The starting design was an 89-residue minibinder directed at an NAD(P)H-dependent oxidoreductase from Ignavibacteria.

Target sequence: MNIVVVSGSPRPQRTSHQVALEVYNRLNNMENVSVTLLDVKEADFPNLDYVYKKNPSVSDEMKKFSETIAASDGIIIVSPEYNGSFSGALKNAIDYFYGEFSKKVIGVVSVSTGKMGGIRAVMDLQKLILALGAFPLPKYLTTPEVQNLFSNGLLVDDRYGKQMEVFINEFLWLTEAVKNQKEKSLYNIAV

Starting binder sequence: MKMYYRIIAPVLMAGGRLKVTLYIVLEAPKKKIEKYAKELEKKYGKVKVELEDMEPNKVWVEISAPIEDKKEGLAEMRKLLEKIEKEIS

Co-folded model of the target and the binder:
């Protein structure tokens, strides 16, 4: 299975990125899972406009991102909660794509320094996922008080670690089911 | 001393290109790490280093380089990690 993990924070000092790296690491240690990190800080999507889309060199760059997303079997979005929602950089990145999300399983991990763990970002992302024609994983993961969960870049909270394990297992189960159905449909058509 | 590190490959970057990133926590004064980072970028022209403070003598370091292949990128970054361990420890 090909999974894309999206790190949704553009900021330099970003504890939500440590959560994305932990999700990546757990997936990368699994057999039969290939994982790619899409870091919105490093991807550096310009603000979307009409002039940008008509530039031939930019169109080629977006094609590579589009191909990577389209080839993925599932996506995990890790986003901080900014101003009661997910990050603007993440929204801008998503808006570059249209059909690549259709019928794709998308899991959401929210991150906050607060006690609610970014639940408002989850709610907004689930709405966006549905609007894209994708399958939101019903099991989401909130990350309350993220500043207390990591030491030296490593997750040290066992309870959160178990919650992340459950989230990843639910994600992979649904992603495999949808992947199998898509392969079944392609086989019946392409021959 | 053992250093905490993670190597991520591939990371999708600007232009749809791929890179390998080493995340490492170095235990040394920030000024020493800053000087070392500049030396690494000078010696390895394709390498970029970013730093974030953690504690007075502990720095989060991100070292990245473009790659064409995941396996080759991982191997090159593991070699760099070994040099850092020798030079900083």

All structures and effects on binding described here came from computational prediction, not from experiment.

The binder's first strand lay along a target strand, with P10 and L12 hydrogen bonding backbone to backbone with target L37. Binder R6, I8, Y23 and W60 gathered around L21 on a target helix, while binder Y4, V25 and K58 met the target loop at N152. Binder L12 rested against target L38, F65 and T68, and binder A14 and K19 engaged target E42. Every swap was made in the binder and judged against the reference, the best design up to that point.

## Trial 1: R6S+Y23G

With R6S+Y23G introduced, predicted affinity fell. In the reference, first-strand R6 formed a salt bridge with target E22, and second-strand Y23 hydrogen bonded to target H17 and covered L21. Smaller residues presumably gave up these contacts, but the variant could not be placed reliably, and neither swap was tested alone.

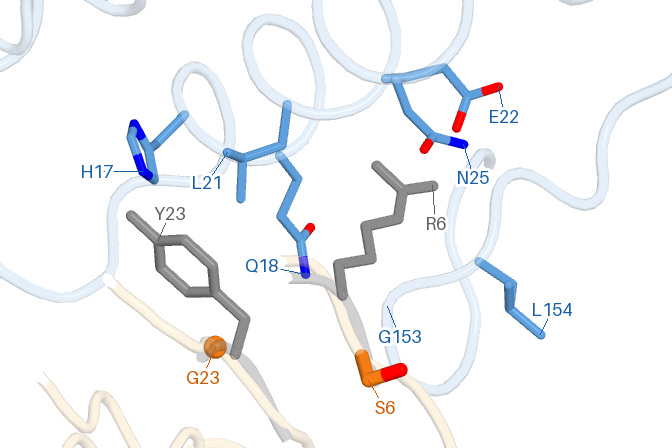
R6S+Y23G near target H17, L21 and E22, with old side chains in gray, new ones in orange and target residues in blue. Each close-up shows one of several predicted models, with close polar atoms joined by dashes; the discussion ignores those that don't recur across predictions.

## Trial 2: Y4F+E82K

The computed affinity conferred by Y4F+E82K roughly equalled that of the reference, which was retained. Without its hydroxyl, the first-strand ring still met target N152 and L154 and added G153, although binder R6 lost its hydrogen bonds to the target backbone. Position 82, on the binder's second helix, made no lasting target contact with either charge.

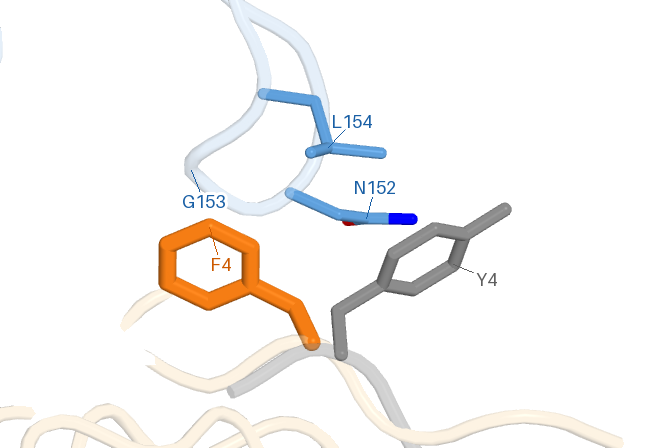
Y4F beside target N152, G153 and L154.

## Trial 3: E50D

The predicted binding outlook for E50D was neutral, and the swap was not kept. The shorter third-strand acid lost its salt bridge to target K41 and stayed near the like charge of target E42. Binder E52 paired with that lysine instead, which may have compensated.

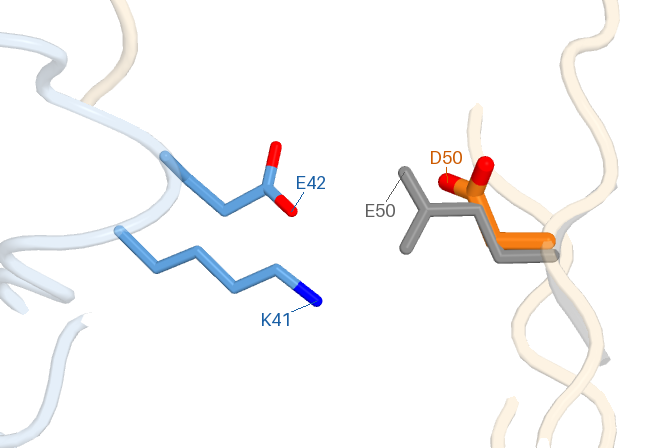
E50D beside target K41 and E42.

## Trial 4: R6E+P10V+E52A

R6E+P10V+E52A rendered the binder far less potent in predicted binding, and no dependable pose emerged. R6E put an acid where arginine had paired with target E22, P10V altered the strand bonded to target L37, and E52A trimmed a third-strand side chain lying on target P12 and Q13. Charge repulsion was one plausible cause, but the effects could not be separated.

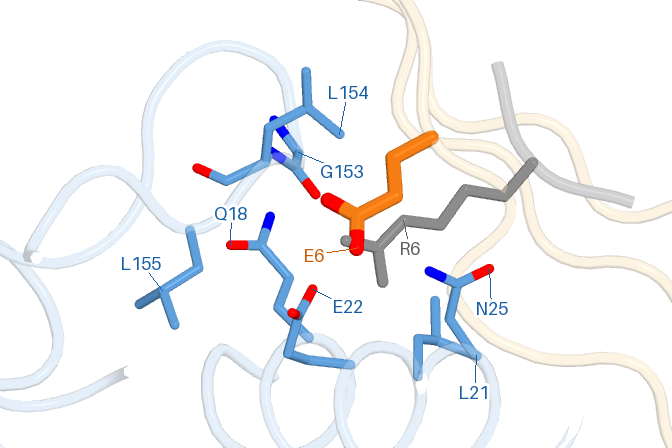
R6E, laid onto the earlier design's pose, near target L21, E22 and G153.

## Trial 5: Y5F+A9V+L12Q

The Y5F+A9V+L12Q variant was expected to bind far more tightly, and it became the reference. All three swaps lay in the first strand. Whereas Y5 had made no stable contact, F5 settled against target G153 and L154. V9 met target Y24 and L37 in place of a backbone hydrogen bond to Y24. Q12 preserved the backbone pairing with target L37 and contact with F65, but left L38 and T68. Elsewhere, binder E62 gained a salt bridge to target R14. Burial of the nonpolar F5 ring may have helped, although this trial did not isolate it.

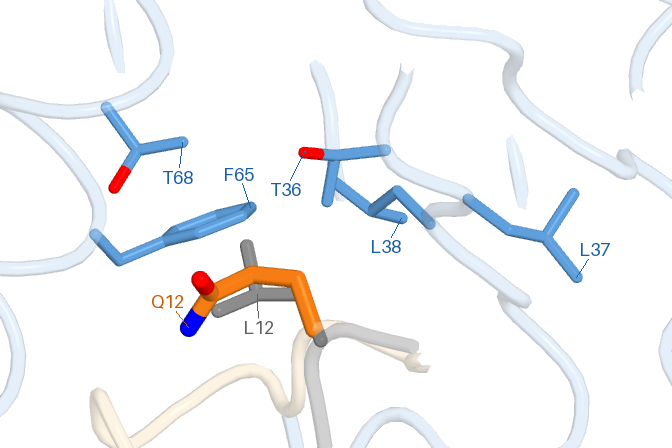
L12Q among target L37, L38, F65 and T68.

## Trial 6: K58E+E62A

With K58E+E62A introduced in the fourth strand, modelled affinity dropped. K58 had hydrogen bonded to target N152, and E58 still engaged that loop through the backbone of N152 and G153. A62 gave up the salt bridge to target R14, a loss that may have outweighed any relief from repulsion by target E42.

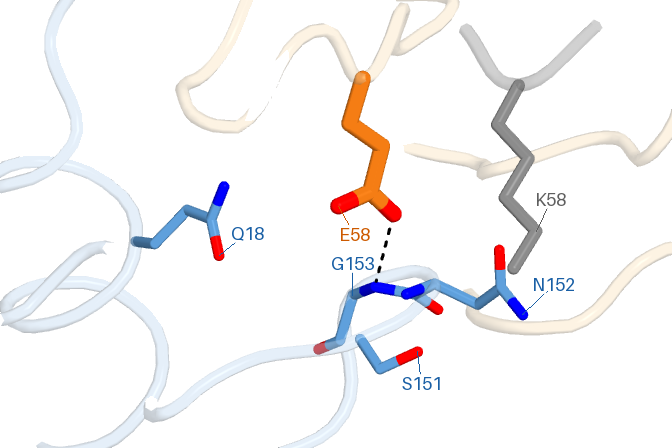
K58E near target N152 and G153, with the old binder laid onto the new pose.

## Trial 7: A14D

The predicted affinity conferred by A14D trailed that of the reference. The loop alanine had nestled against target D44 and F45, whereas aspartate only grazed target E42, A43 and E61. A negative charge was probably unwelcome among so many acids.

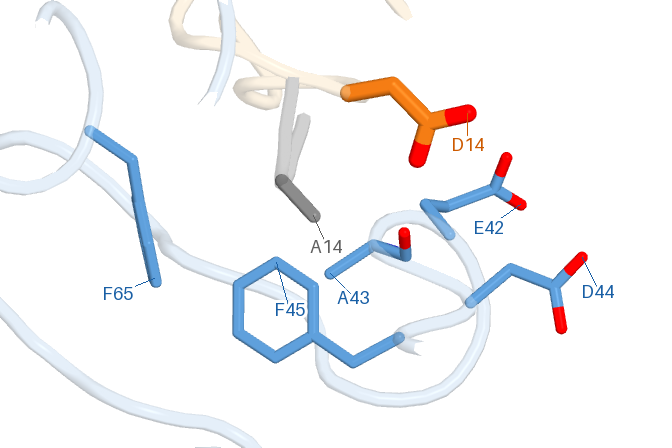
A14D near target E42, D44 and F45.

## Trial 8: Y23T+E62L

The computed outlook for Y23T+E62L was strongly negative, and the binder's placement was uncertain. Threonine lacked the long aromatic side chain that had reached target H17 and L21, and leucine could not form a salt bridge with target R14. Either loss could have mattered, consistent with trials 1 and 6.

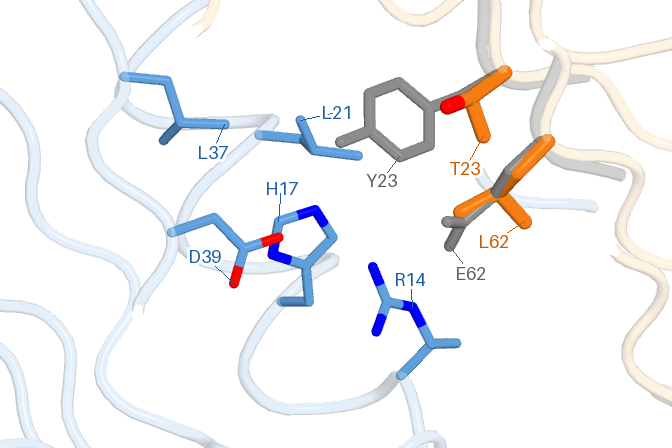
Y23T+E62L, laid onto the earlier design's pose, near target R14, H17 and L21.

## Trial 9: I8F+V9I+K58E

I8F+V9I+K58E made the design a much weaker predicted binder, with no trustworthy pose. I8 had only brushed target Y24, V9 had rested on target Y24 and L37, and K58 had bonded to target N152. Extra bulk on the first strand may have crowded the target helix, though the charge reversal could also have contributed.

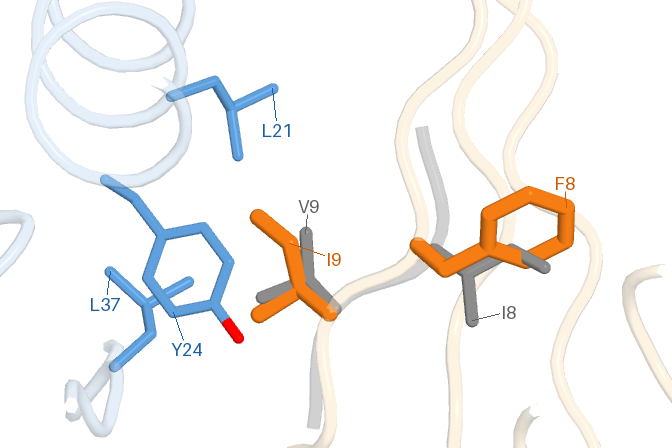
I8F+V9I near target L21, Y24 and L37.

## Trial 10: F5W

The F5W variant was expected to bind far more loosely than the reference. Phenylalanine had contacted target G153 and L154, but tryptophan kept only G153. The site seemed to suit a plain phenyl ring better than the larger indole.

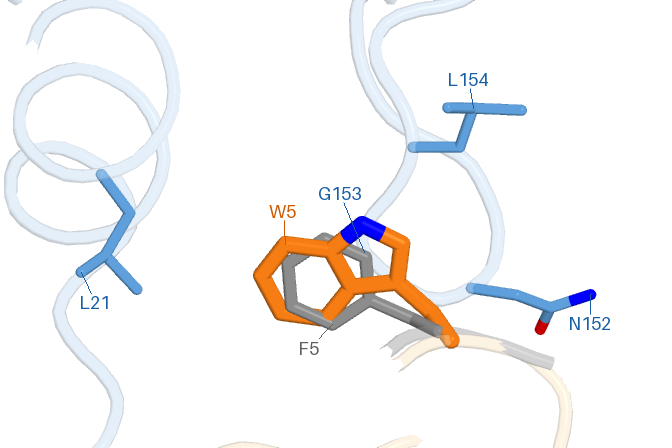
F5W beside target G153 and L154.

## Trial 11: V11A+G16A+E52D

With V11A+G16A+E52D introduced, predicted affinity fell sharply. First-strand V11 had lightly touched target L37, D39 and E42, second-strand G16 had skimmed target E61, K64 and F65, and E52 had lain against target P12 and R14. The variant had no reliable pose, and these mostly modest contacts did not explain so large a loss.

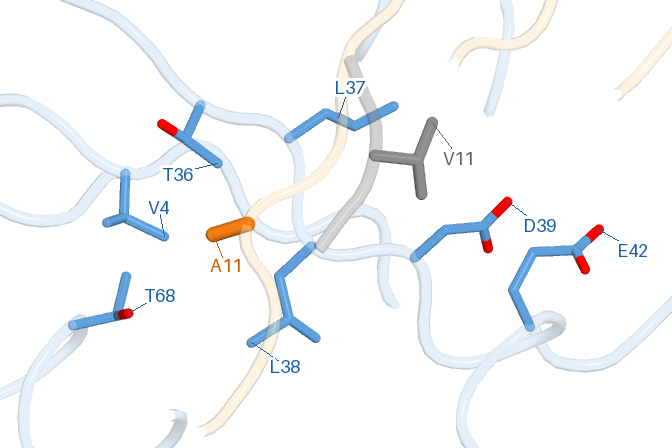
V11A, laid onto the earlier design's pose, near target L37, D39 and E42.

## Trial 12: I7V

The modelled affinity conferred by I7V fell short of the reference's. First-strand I7 had leaned on Y24 and N25 of the target helix, whereas valine, one carbon smaller, scarcely reached N25. Reduced packing was the likely cost in this background.

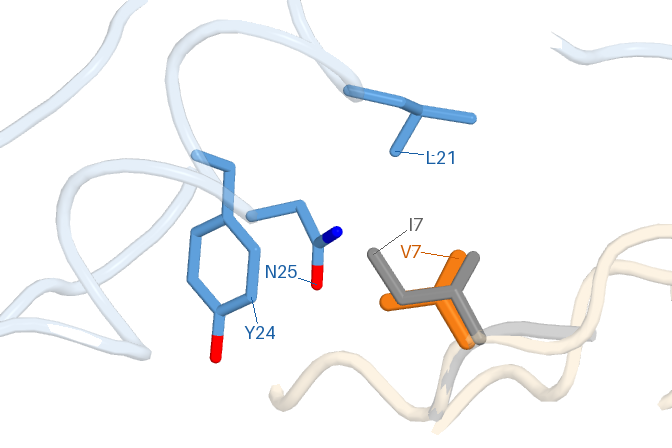
I7V beside target L21, Y24 and N25.

## Trial 13: V9A

The predicted outlook for V9A was positive, and this return to the starting residue was carried forward. Alanine kept contact with target Y24 and released L37. Meanwhile, binder I7 reached target L21, the backbone of binder I8 bonded to target Y24, and binder V11 closed onto target L37. The small side chain apparently let the surrounding strand seat more closely.

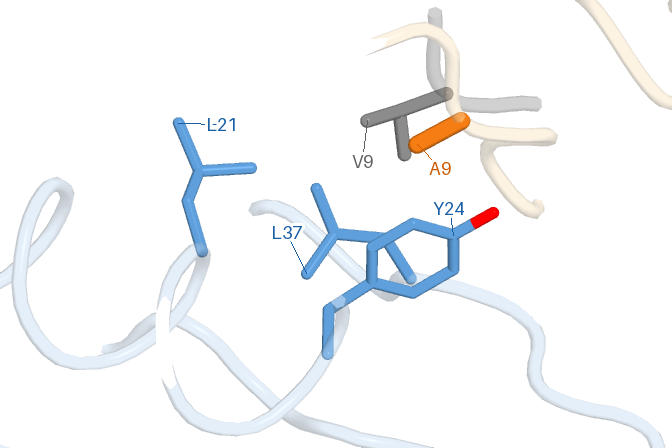
V9A beside target Y24 and L37.

## Trial 14: V11F+D53K

V11F+D53K rendered the binder less potent in computed binding. F11 extended beyond target L37 to H17 and D39, while third-strand K53 lost the faint contact that aspartate had made with target Q13. Hydrogen bonds from binder I8 to target Y24 and from binder K70 to target T36 disappeared. The ring may have gained its contacts by displacing its neighbours, although it was not tested alone.

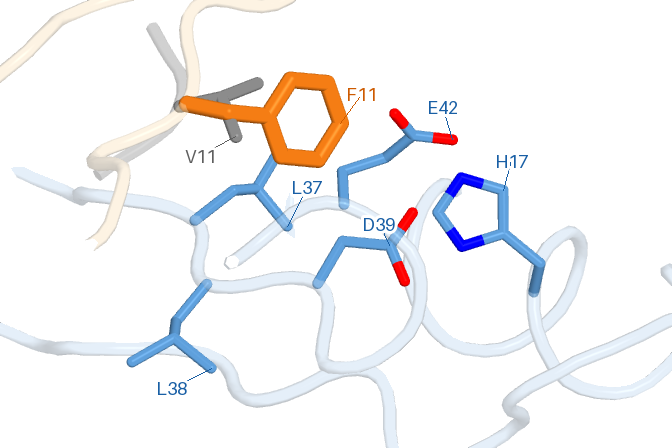
V11F among target H17, L37 and D39.

## Trial 15: I7V+Q12L

The I7V+Q12L variant was predicted to bind more tightly and became the reference. V7 held target Y24 and N25 but lost L21. L12 kept glutamine's backbone pairing with target L37 and its contacts with L38, F65 and T68, and added T36. Binder A14 also gained a backbone hydrogen bond with target E42. Because I7V alone had been unfavorable, leucine's fit to this largely nonpolar patch was the likelier source of the gain, though valine may have behaved differently with A9 present.

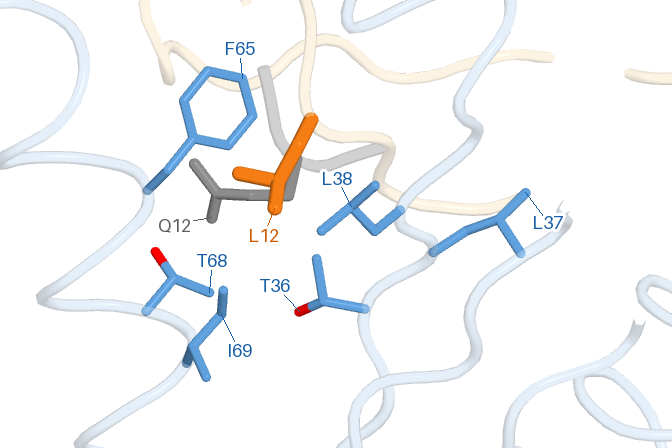
Q12L among target T36, L38, F65 and T68.

## The resulting design and the target's preferences

The best design overall came from trial 15: MKMYFRVIAPVLMAGGRLKVTLYIVLEAPKKKIEKYAKELEKKYGKVKVELEDMEPNKVWVEISAPIEDKKEGLAEMRKLLEKIEKEIS

It differed from the start only by Y5F+I7V, since positions 9 and 12 had reverted, yet it was predicted to bind far better, with a confidently modelled interface.

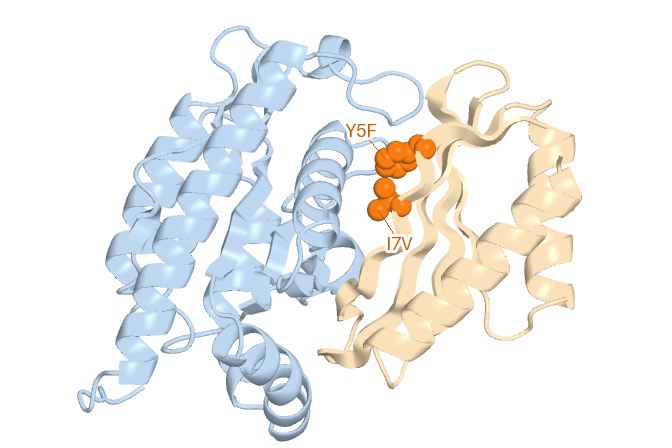
The final complex, with the target in pale blue, the binder in pale orange and side chains that differ from the start as orange spheres.

The predictions favored a first strand paired with target L37 through the backbone of binder P10 and L12, carrying closely sized nonpolar side chains. These were phenylalanine at position 5 against target L21, G153 and L154, alanine at 9 against target Y24, and probably leucine at 12 against target L38 and F65. Position 7 took a branched aliphatic residue, with no evidence that valine itself was superior. Binder Y23 and W60 covered target L21, while binder K19, E52 and K58 supplied polar contacts to target E42, K41 and N152, respectively.

The predictions disfavored tryptophan at binder position 5, added bulk at 9 and an acid at 14. Less certainly, because those swaps came in combinations, they also argued against enlarging binder I8, resizing V11, or replacing R6, Y23, E52, K58 or E62.